Engineer: The target is PRTRC system protein C from Deinococcus, possibly just one domain of it: MITITTMPRTFRFKGQDLPDPNPSLTPKEVGKRYAHQFPELLSAEPLPPTVKNGVEVIEFKESFGTKG

The starting antibody Fv, numbered sequentially along its heavy (H:) and light (L:) chains, is: VH: EVQLVQSGAEVKKPGSSVKVSCKASGYTFKIEFVHWVRQAPGQSLEWIGYIESQIGVADYNQKFKNRATLTVDNPTNTAYMELSSLRSEDTAFYYCVNEEYVDEYWGQGTLVTVSS VL: DIQLTQSPSTLSASVGDRVTITCRASESVRLGFRNYLTWFQQKPGKAPKLLMYAASNLASGVPSRFSGSGSGTEFTLTISSLQPDDFATYYCQQHGGDDESFGQGTKVEVK

Modelled complex:
């Protein structure tokens, strides 16, 4: 059975689209799921979501000027 | 068919440690994200933490971070939860949970009894 | 930490009844456009089963008589026509805070 009651979403980091790995997770949790590809996502802060063509888009903020 | 099979029930004394195993059966267990949750008899659920298997990163409920250790042995496709300094309050069913897209697969549970 | 309080703690009902269970959060579990609240069903001696995610989306294989609604701090799980298989304990869970946490449970039992 298919029931869709929330907007689908996608993620972005360093210009790449990252598919939603699990729709129940917060954006911060999603970052942790991608940490094997992007270790900086372990501590990344997601930017406020925007909407594009009916899809929630969440970008992860790149770190600037810090060590690790 | 996918099943998560946990190690058998354990009886432990206060102050000791327990290590519960969780092995996928019937397919390659892509141990991407495994949660551990416990439930004291007759009580609610309590999240212990999760582990991501490729780089071994674990995240813990603050309550458990000094006593719980989550690990994965990729060659054997087995996740482990170790809880040290056991107390009677740690008596509970312990579950592993494999995180999938819109589905979760739960192990059968492991009863750990802590009594003097 | 975000605390979840379910009401009622116990509910007596008959097959065919409409059942409503409430979960209230001490802080909002909404981030952006999504509510990070999950519902589980558990029968005695068994592991919990995922019912709903993101407040209102049915998990795979869950009958359409289950529905969820709410936003922010107040959520409901509704069973439109209770079936014998639905006598169980129901838990809400949140992801919105720093740690995951669960409500205390609502036991739905035969009247």
């Amino acid at each position: 059975m298919i029931t869709i009651t929330t907007m689908p979403r996608t993620f972005r980091f360093k210009g790449q689209d990252l598919p939603d790995p699990n729709p129940s997770l917060t954006p911060k949790e999603v970052g942790k799921r991608y940490a094997h590809q992007f270790p900086e996502l372990l501590s990344a802060e997601p930017l406020p979501p925007t909407v594009k063509n009916g899809v929630e888009v969440i970008e992860f903020k790149e770190s600037f000027g810090t060590k690790g | 068919e996918v099943q998560l099979v946990q190690s058998g029930a354990e009886v432990k004394k206060p102050g000791s440690s327990v290590k519960v195993s969780c092995k996928a059966s019937g397919y390659t267990f892509k141990i991407e994200f495994v949660h551990w949750v416990r439930q004291a008899p007759g009580q609610s659920l309590e999240w212990i933490g999760y582990i991501e298997s490729q780089i071994g990163v674990a995240d813990y409920n603050q309550k458990f971070k000094n006593r719980a250790t989550l690990t994965v042995d990729n060659p054997t496709n087995t996740a482990y939860m170790e809880l040290s300094s056991l107390r009677s309050e740690d008596t509970a069913f312990y579950y592993c949970v494999n995180e999938e897209y819109v589905d979760e697969y739960w192990g059968q549970g492991t009863l750990v009894t802590v009594s003097s | 930490d975000i605390q979840l309080t379910q009401s009622p703690s116990t509910l007596s009902a008959s097959v065919g009844d409409r059942v409503t269970i409430t979960c209230r959060a001490s802080e909002s579990v909404r981030l952006g456009f999504r509510n990070y609240l999950t519902w589980f069903q558990q029968k005695p001696g068994k592991a919990p089963k995922l019912l709903m995610y993101a407040a209102s989306n049915l998990a795979s294989g869950v009958p359409s008589r289950f529905s969820g609604s709410g936003s922010g701090t107040e959520f409901t799980l509704t069973i439109s026509s209770l079936q014998p298989d639905d006598f169980a304990t129901y838990y809400c869970q949140q992801h919105g805070g720093d740690d995951e946490s669960f409500g205390q449970g609502t036991k739905v039992e035969v009247k």

Analyst: All structures and outcomes here, binding included, are computed predictions rather than laboratory measurements.

Engineer: What do L:G32->I and L:R34->W do in CDR-L1?

Analyst: They are expected to hurt badly. L:G32 only grazes target P49, but L:R34 forms a salt bridge with target E56 and hydrogen bonds to the backbone of M7 and P23, while lying against R9 despite their like charges. Tryptophan cannot reproduce that polar network, which may be the problem, though the variant has no reliable pose to inspect.

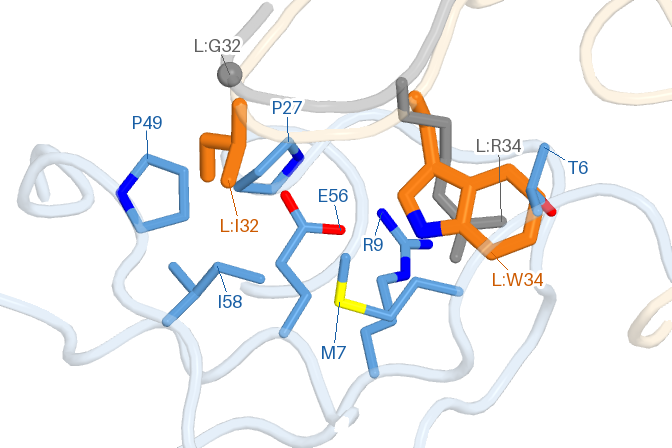
L:R34->W and L:G32->I are laid onto the earlier pose near target M7, R9, P49 and E56, with old side chains gray, new ones orange and target residues blue. Only one of the repeated predictions is pictured each time, with dashes for its possible hydrogen bonds; the discussion ignores those that don't recur across predictions.

Engineer: How about H:F33->D in CDR-H1 with H:D59->K in CDR-H2?

Analyst: That pair is expected to hurt. H:F33 packs against R33 on a target helix, and aspartate trades that packing for a salt bridge, joined by one from H:E32. Meanwhile H:D59 gives up its salt bridge to target K32, which the like-charged lysine hardly reaches. The new charge pairs apparently fail to cover the losses.

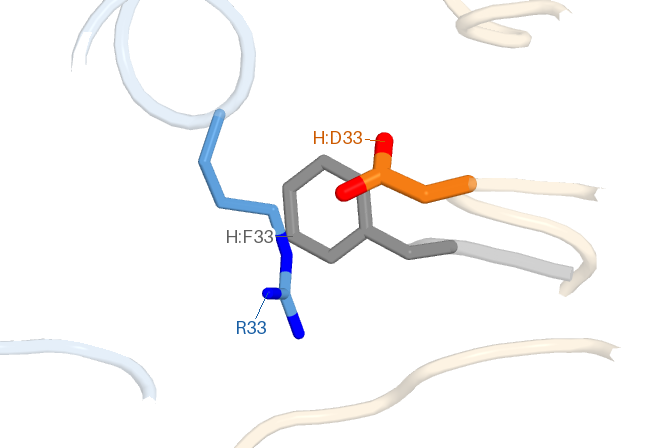
H:F33->D is shown beside target R33.

Engineer: Suppose CDR-L1 takes L:G32->S and L:Y36->K.

Analyst: The design is expected to hurt binding severely, and its placement becomes uncertain. L:Y36 rests along target S24 through P27 and hydrogen bonds to R9. Lysine lacks the broad ring and would bring positive charge toward that arginine. This seems likelier to matter than the marginal contact at L:G32, but the two are not separated.

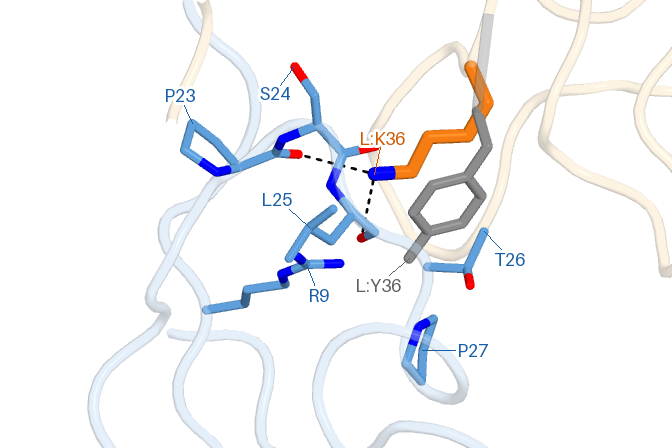
L:Y36->K is shown with target R9 and P23 through P27.

Engineer: And H:Y50->L in CDR-H2 together with L:R34->K?

Analyst: Together they are expected to hurt greatly, and no dependable pose emerges. H:Y50 packs on target K32 and R33 and hydrogen bonds to R33, a bond leucine cannot make. Lysine keeps the charge of L:R34 but lacks the branched tip that reaches both target E56 and the backbone. Either loss could contribute.

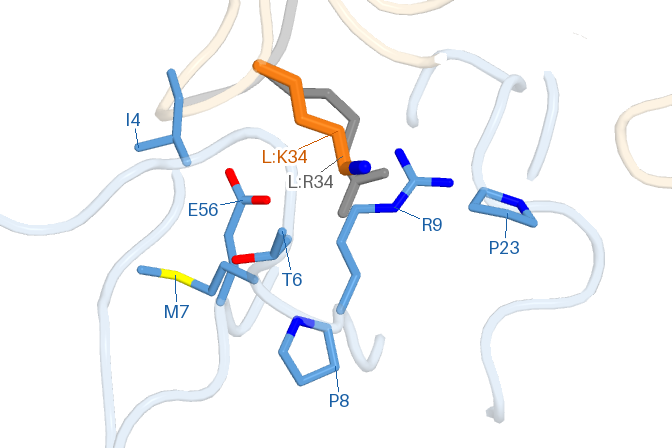
L:R34->K is shown among target M7, R9, P23 and E56.

Engineer: What happens with H:Q54->E in CDR-H2 and L:G32->I?

Analyst: They are expected to hurt. Glutamate packs on target H36 as glutamine does, and isoleucine adds packing on target P48 and P49, so the contacts do not explain the decline. Since this design with L:I32 keeps a pose, L:R34->W looks more responsible for the earlier loss of one.

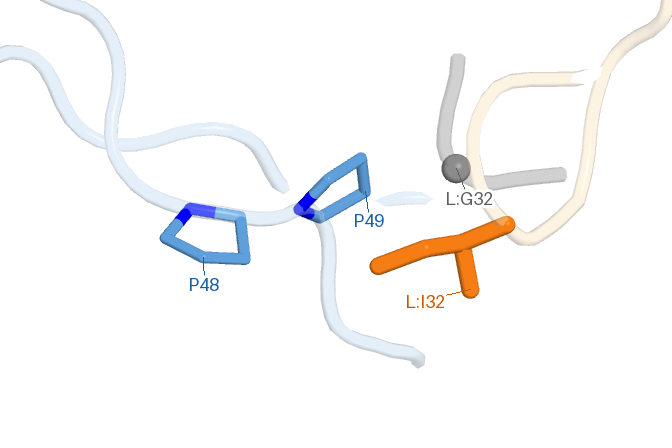
L:G32->I is shown beside target P48 and P49.

Engineer: Consider L:Y36->W with L:N57->R in CDR-L2.

Analyst: This is expected to hurt considerably. Tryptophan still covers target S24 through T26 but loses P27 and the hydrogen bond to R9. L:N57 hydrogen bonds to target T6 and the T5 backbone, whereas the longer arginine merely brushes T3 and T5. The heavy chain also loses contacts with target K32, R33 and H36, suggesting that the whole fit shifts.

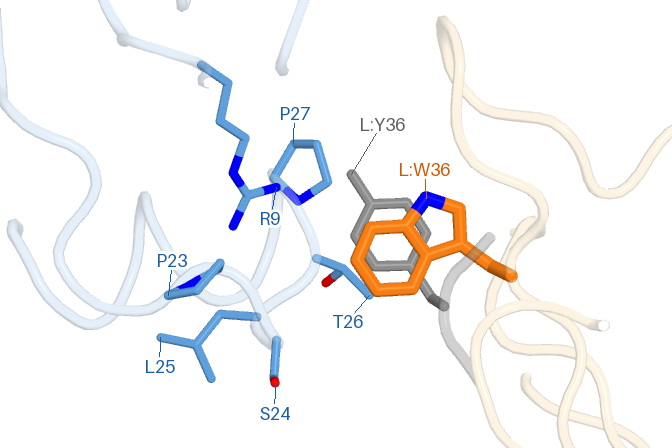
L:Y36->W is shown with target R9 and P23 through P27.

Engineer: What about H:Q54->T and H:V57->Y, both in CDR-H2?

Analyst: These are expected to help, and both enter the working design. Threonine keeps the packing on target H36. Tyrosine retains valine's contact with target L42 and also reaches K32, while L:R34 picks up target T6. The larger ring plausibly covers more of this helical surface, although neither replacement can take the credit alone.

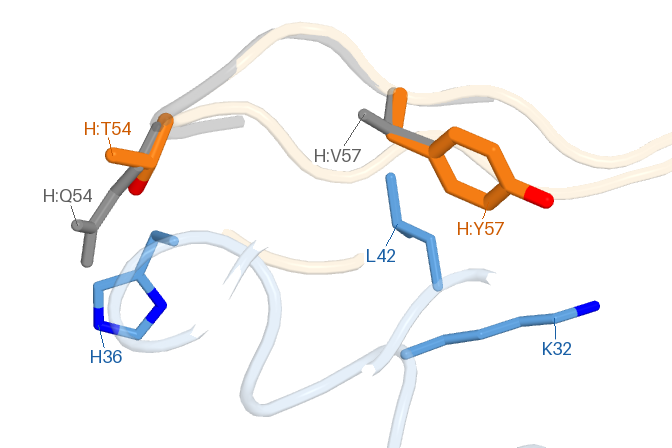
H:V57->Y and H:Q54->T are shown with target K32, H36 and L42.

Engineer: From there, how do H:F33->L and L:R34->S fare?

Analyst: They are expected to hurt heavily, leaving no trustworthy pose. Leucine removes the aromatic face against target R33, and serine is uncharged and too short to span target E56 and the backbone of M7 and P23. Tryptophan, lysine and serine at L:34 all accompany a lost pose, which suggests that arginine itself matters.

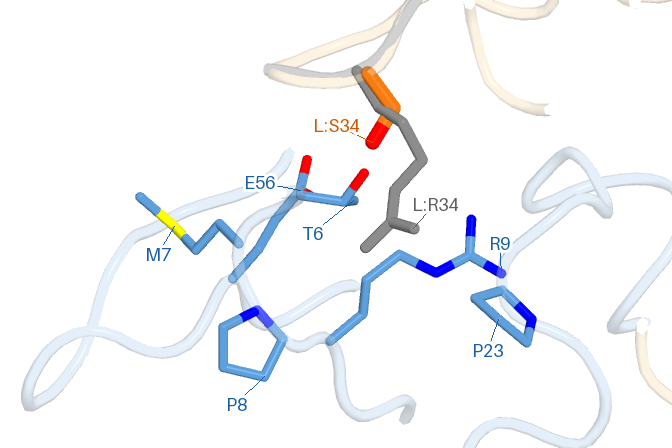
L:R34->S is shown among target T6, M7, R9, P23 and E56.

Engineer: Take H:V34->M in CDR-H1 with the reversal H:T54->Q.

Analyst: That is expected to hurt. Neither residue at H:34 steadily touches the target, and both at H:54 pack on target H36. Elsewhere, H:Y50 loses its hold on target R33 and H:E99 its hydrogen bond to N22. The effect may be indirect, perhaps through altered packing beneath the loops.

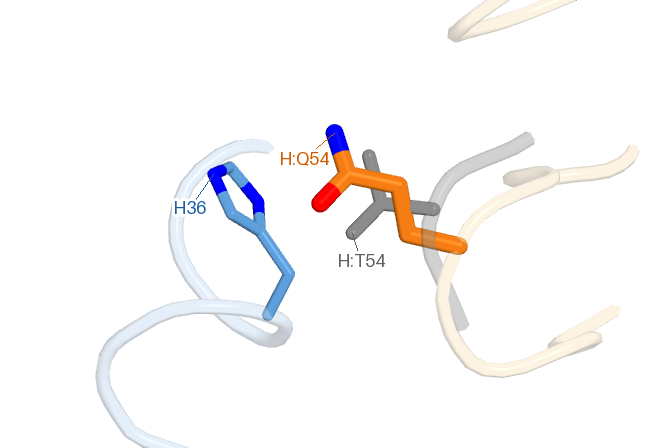
H:T54->Q is shown beside target H36.

Engineer: What comes of L:Y36->R plus the framework replacement L:Y53->W?

Analyst: They are expected to hurt a great deal, with the binder's position unresolved. L:Y36 hydrogen bonds to target R9 and packs on L25 and T26, while L:Y53 lies against P23 and S24. Arginine might repel R9, and tryptophan might crowd the target loop, but neither explanation is isolated.

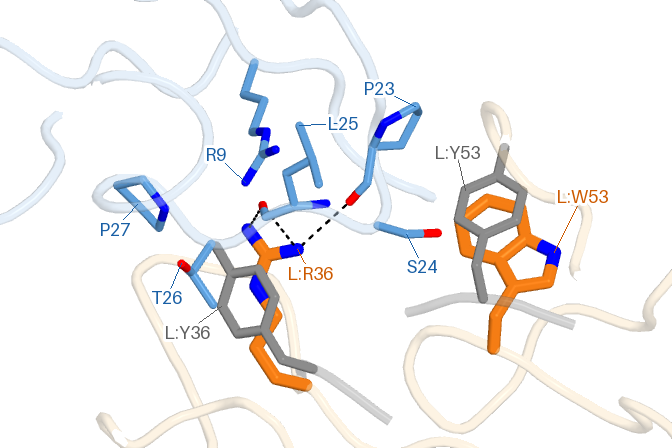
L:Y36->R and L:Y53->W are shown with target R9 and P23 through P27.

Engineer: And H:T54->E with L:H95->N in CDR-L3?

Analyst: The combination is expected to hurt sharply. Glutamate still packs on target H36, but asparagine drops histidine's hydrogen bond to target E29 and touches T26 instead. E29 now meets H:F33, H:H35 and H:Y50, while H:Y50 loses target R33 and H:D59 its salt bridge to K32. The helix appears to settle in a less favorable position.

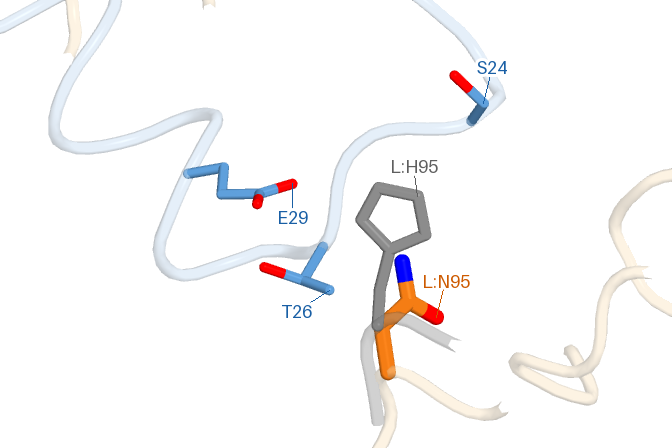
L:H95->N is shown with target S24, T26 and E29.

Engineer: What if H:Y101->F in CDR-H3 joins L:Y36->F?

Analyst: Removing those hydroxyls is expected to hurt. H:F101 keeps the backbone hydrogen bond to target N22 but no longer packs on P21 through P23. L:F36 covers target S24 through T26 yet cannot hydrogen bond to R9, and a new bond from L:H95 to the S24 backbone seems not to compensate. Every alternative tried at L:36 lacks tyrosine's hydroxyl, and all those designs fare worse.

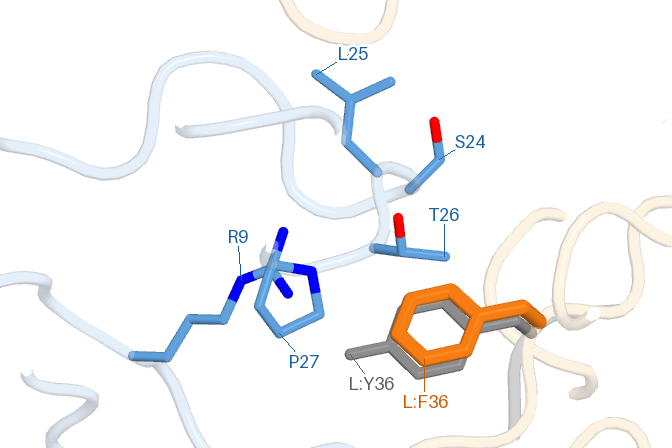
L:Y36->F is shown with target R9 and S24 through P27.

Engineer: How does CDR-L3 respond to L:H95->L and L:G96->L?

Analyst: The pair is expected to help, so the working design takes both. L:L95 exchanges the hydrogen bond to target E29 for packing on S24, and L:L96 skims T26 where glycine has no steady contact. Nonpolar bulk may suit this loop, but the contacts explain the gain only partly: H:Y57 loses target K32, L:L31 loses T26, and H:D59 sits near the like-charged E29.

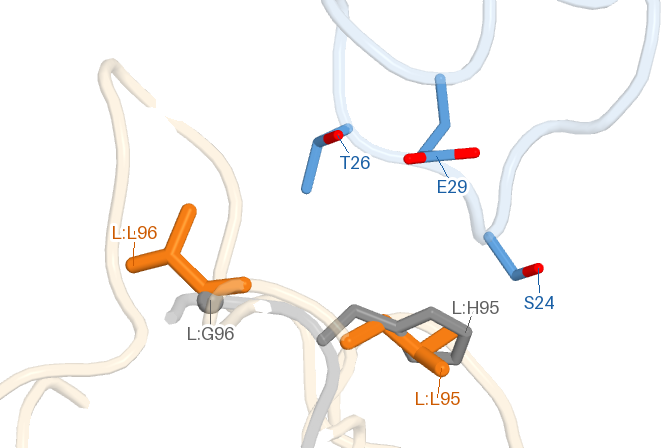
L:H95->L and L:G96->L are shown with target S24, T26 and E29.

Engineer: What about L:L31->E in CDR-L1 and L:E100->K in CDR-L3?

Analyst: They are expected to help, and both are carried forward. L:L31 packs on target P27, whereas glutamate has only glancing contact with T26 and P27. At L:100, an acid close to the acidic target E29 becomes a lysine that forms a salt bridge with it. Turning repulsion into attraction is the likelier benefit, though it is not tested alone.

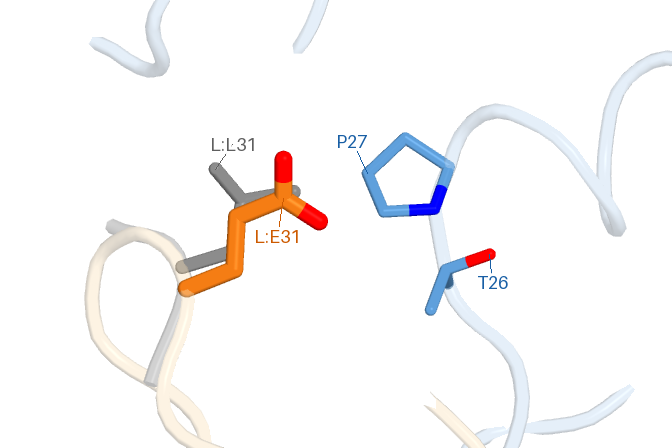
L:L31->E is shown beside target T26 and P27.

Engineer: Suppose we add H:Y50->M and, in CDR-L1, L:R30->Y.

Analyst: They are expected to make little difference, and the working design stays as it is. Methionine gives up tyrosine's hydrogen bond and most of its packing on target R33, while neither residue at L:30 makes steady contact. The bond from H:Y50 therefore seems dispensable here, perhaps because H:F33 and H:E99 also engage R33.

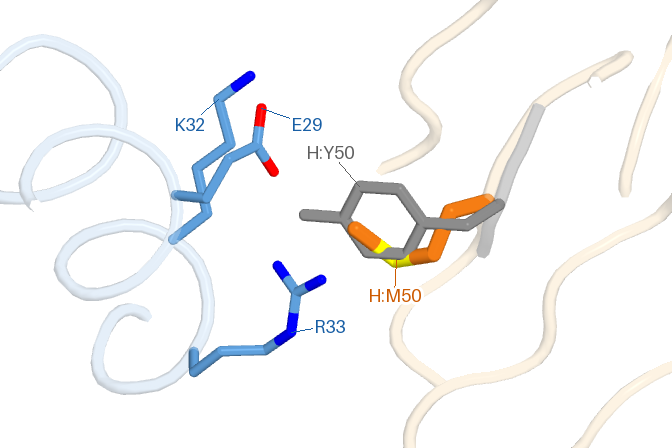
H:Y50->M is shown with target E29, K32 and R33.

Engineer: And H:Y50->W with L:Y53->M?

Analyst: Those are expected to hurt substantially. Tryptophan packs on target K32 instead of R33, and methionine keeps target P23 but loses S24. H:I55 loses target A35 and H:E99 its packing on R33, although L:F33 gains a backbone hydrogen bond to E56. Since methionine is tolerated at H:50, tryptophan's bulk or the missing ring at L:53 may matter more than the lost bond to R33.

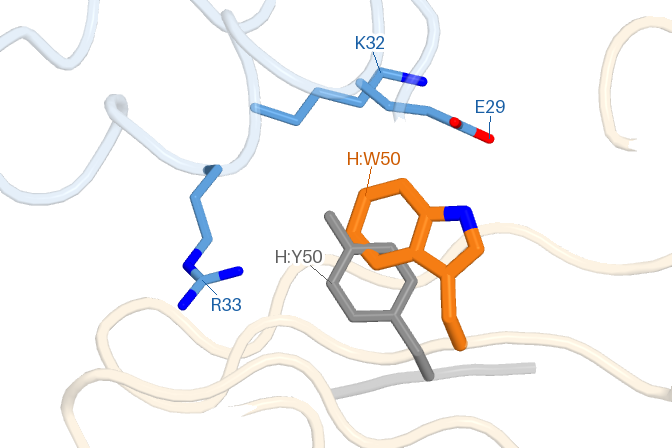
H:Y50->W is shown with target E29, K32 and R33.

Engineer: Which design comes out best overall?

Analyst: The one carrying H:Q54->T, H:V57->Y, L:L31->E, L:H95->L, L:G96->L and L:E100->K. It is predicted to bind far better than the start, with a confidently modelled interface: VH: EVQLVQSGAEVKKPGSSVKVSCKASGYTFKIEFVHWVRQAPGQSLEWIGYIESTIGYADYNQKFKNRATLTVDNPTNTAYMELSSLRSEDTAFYYCVNEEYVDEYWGQGTLVTVSS VL: DIQLTQSPSTLSASVGDRVTITCRASESVREGFRNYLTWFQQKPGKAPKLLMYAASNLASGVPSRFSGSGSGTEFTLTISSLQPDDFATYYCQQLLGDDKSFGQGTKVEVK

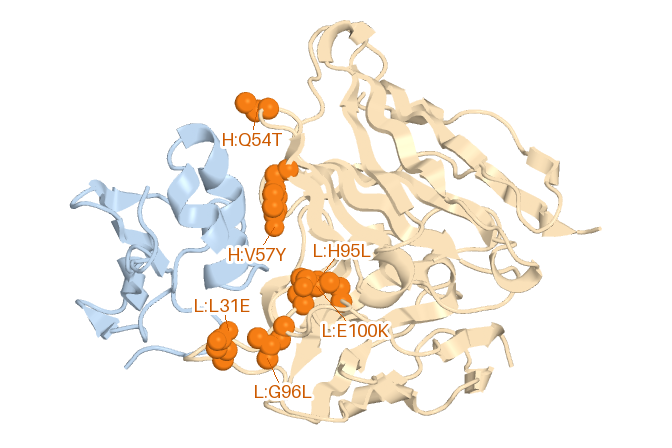
The whole final complex shows the target in pale blue, the binder in pale orange and side chains that differ from the start as orange spheres.

Engineer: What does this target want from a binder?

Analyst: The predictions favor arginine at L:34, linking target E56 with the backbone of M7 and P23, and tyrosine at L:36, pairing loop packing with a hydrogen bond to R9. The target's P21 to T26 loop suits ring and nonpolar contacts from H:Y101, H:V102, L:Y53 and L:L95, while L:F33 covers target P49 and V51.

On the helical side, they favor matched charges: H:E99 for target R33, H:D59 for K32 and L:K100 for E29. Packing comes from H:F33 on R33, H:T54 and H:I55 on H36, and H:Y57 on L42, with tyrosine or methionine at H:50.

They disfavor replacing L:R34 or L:Y36, even conservatively, and putting like charges at L:100 or H:59 against target E29 or K32, respectively. Designs with glutamate at H:54 or tryptophan at H:50 or L:53 also fare worse. Because the replacements come in pairs, each single-position preference remains an inference.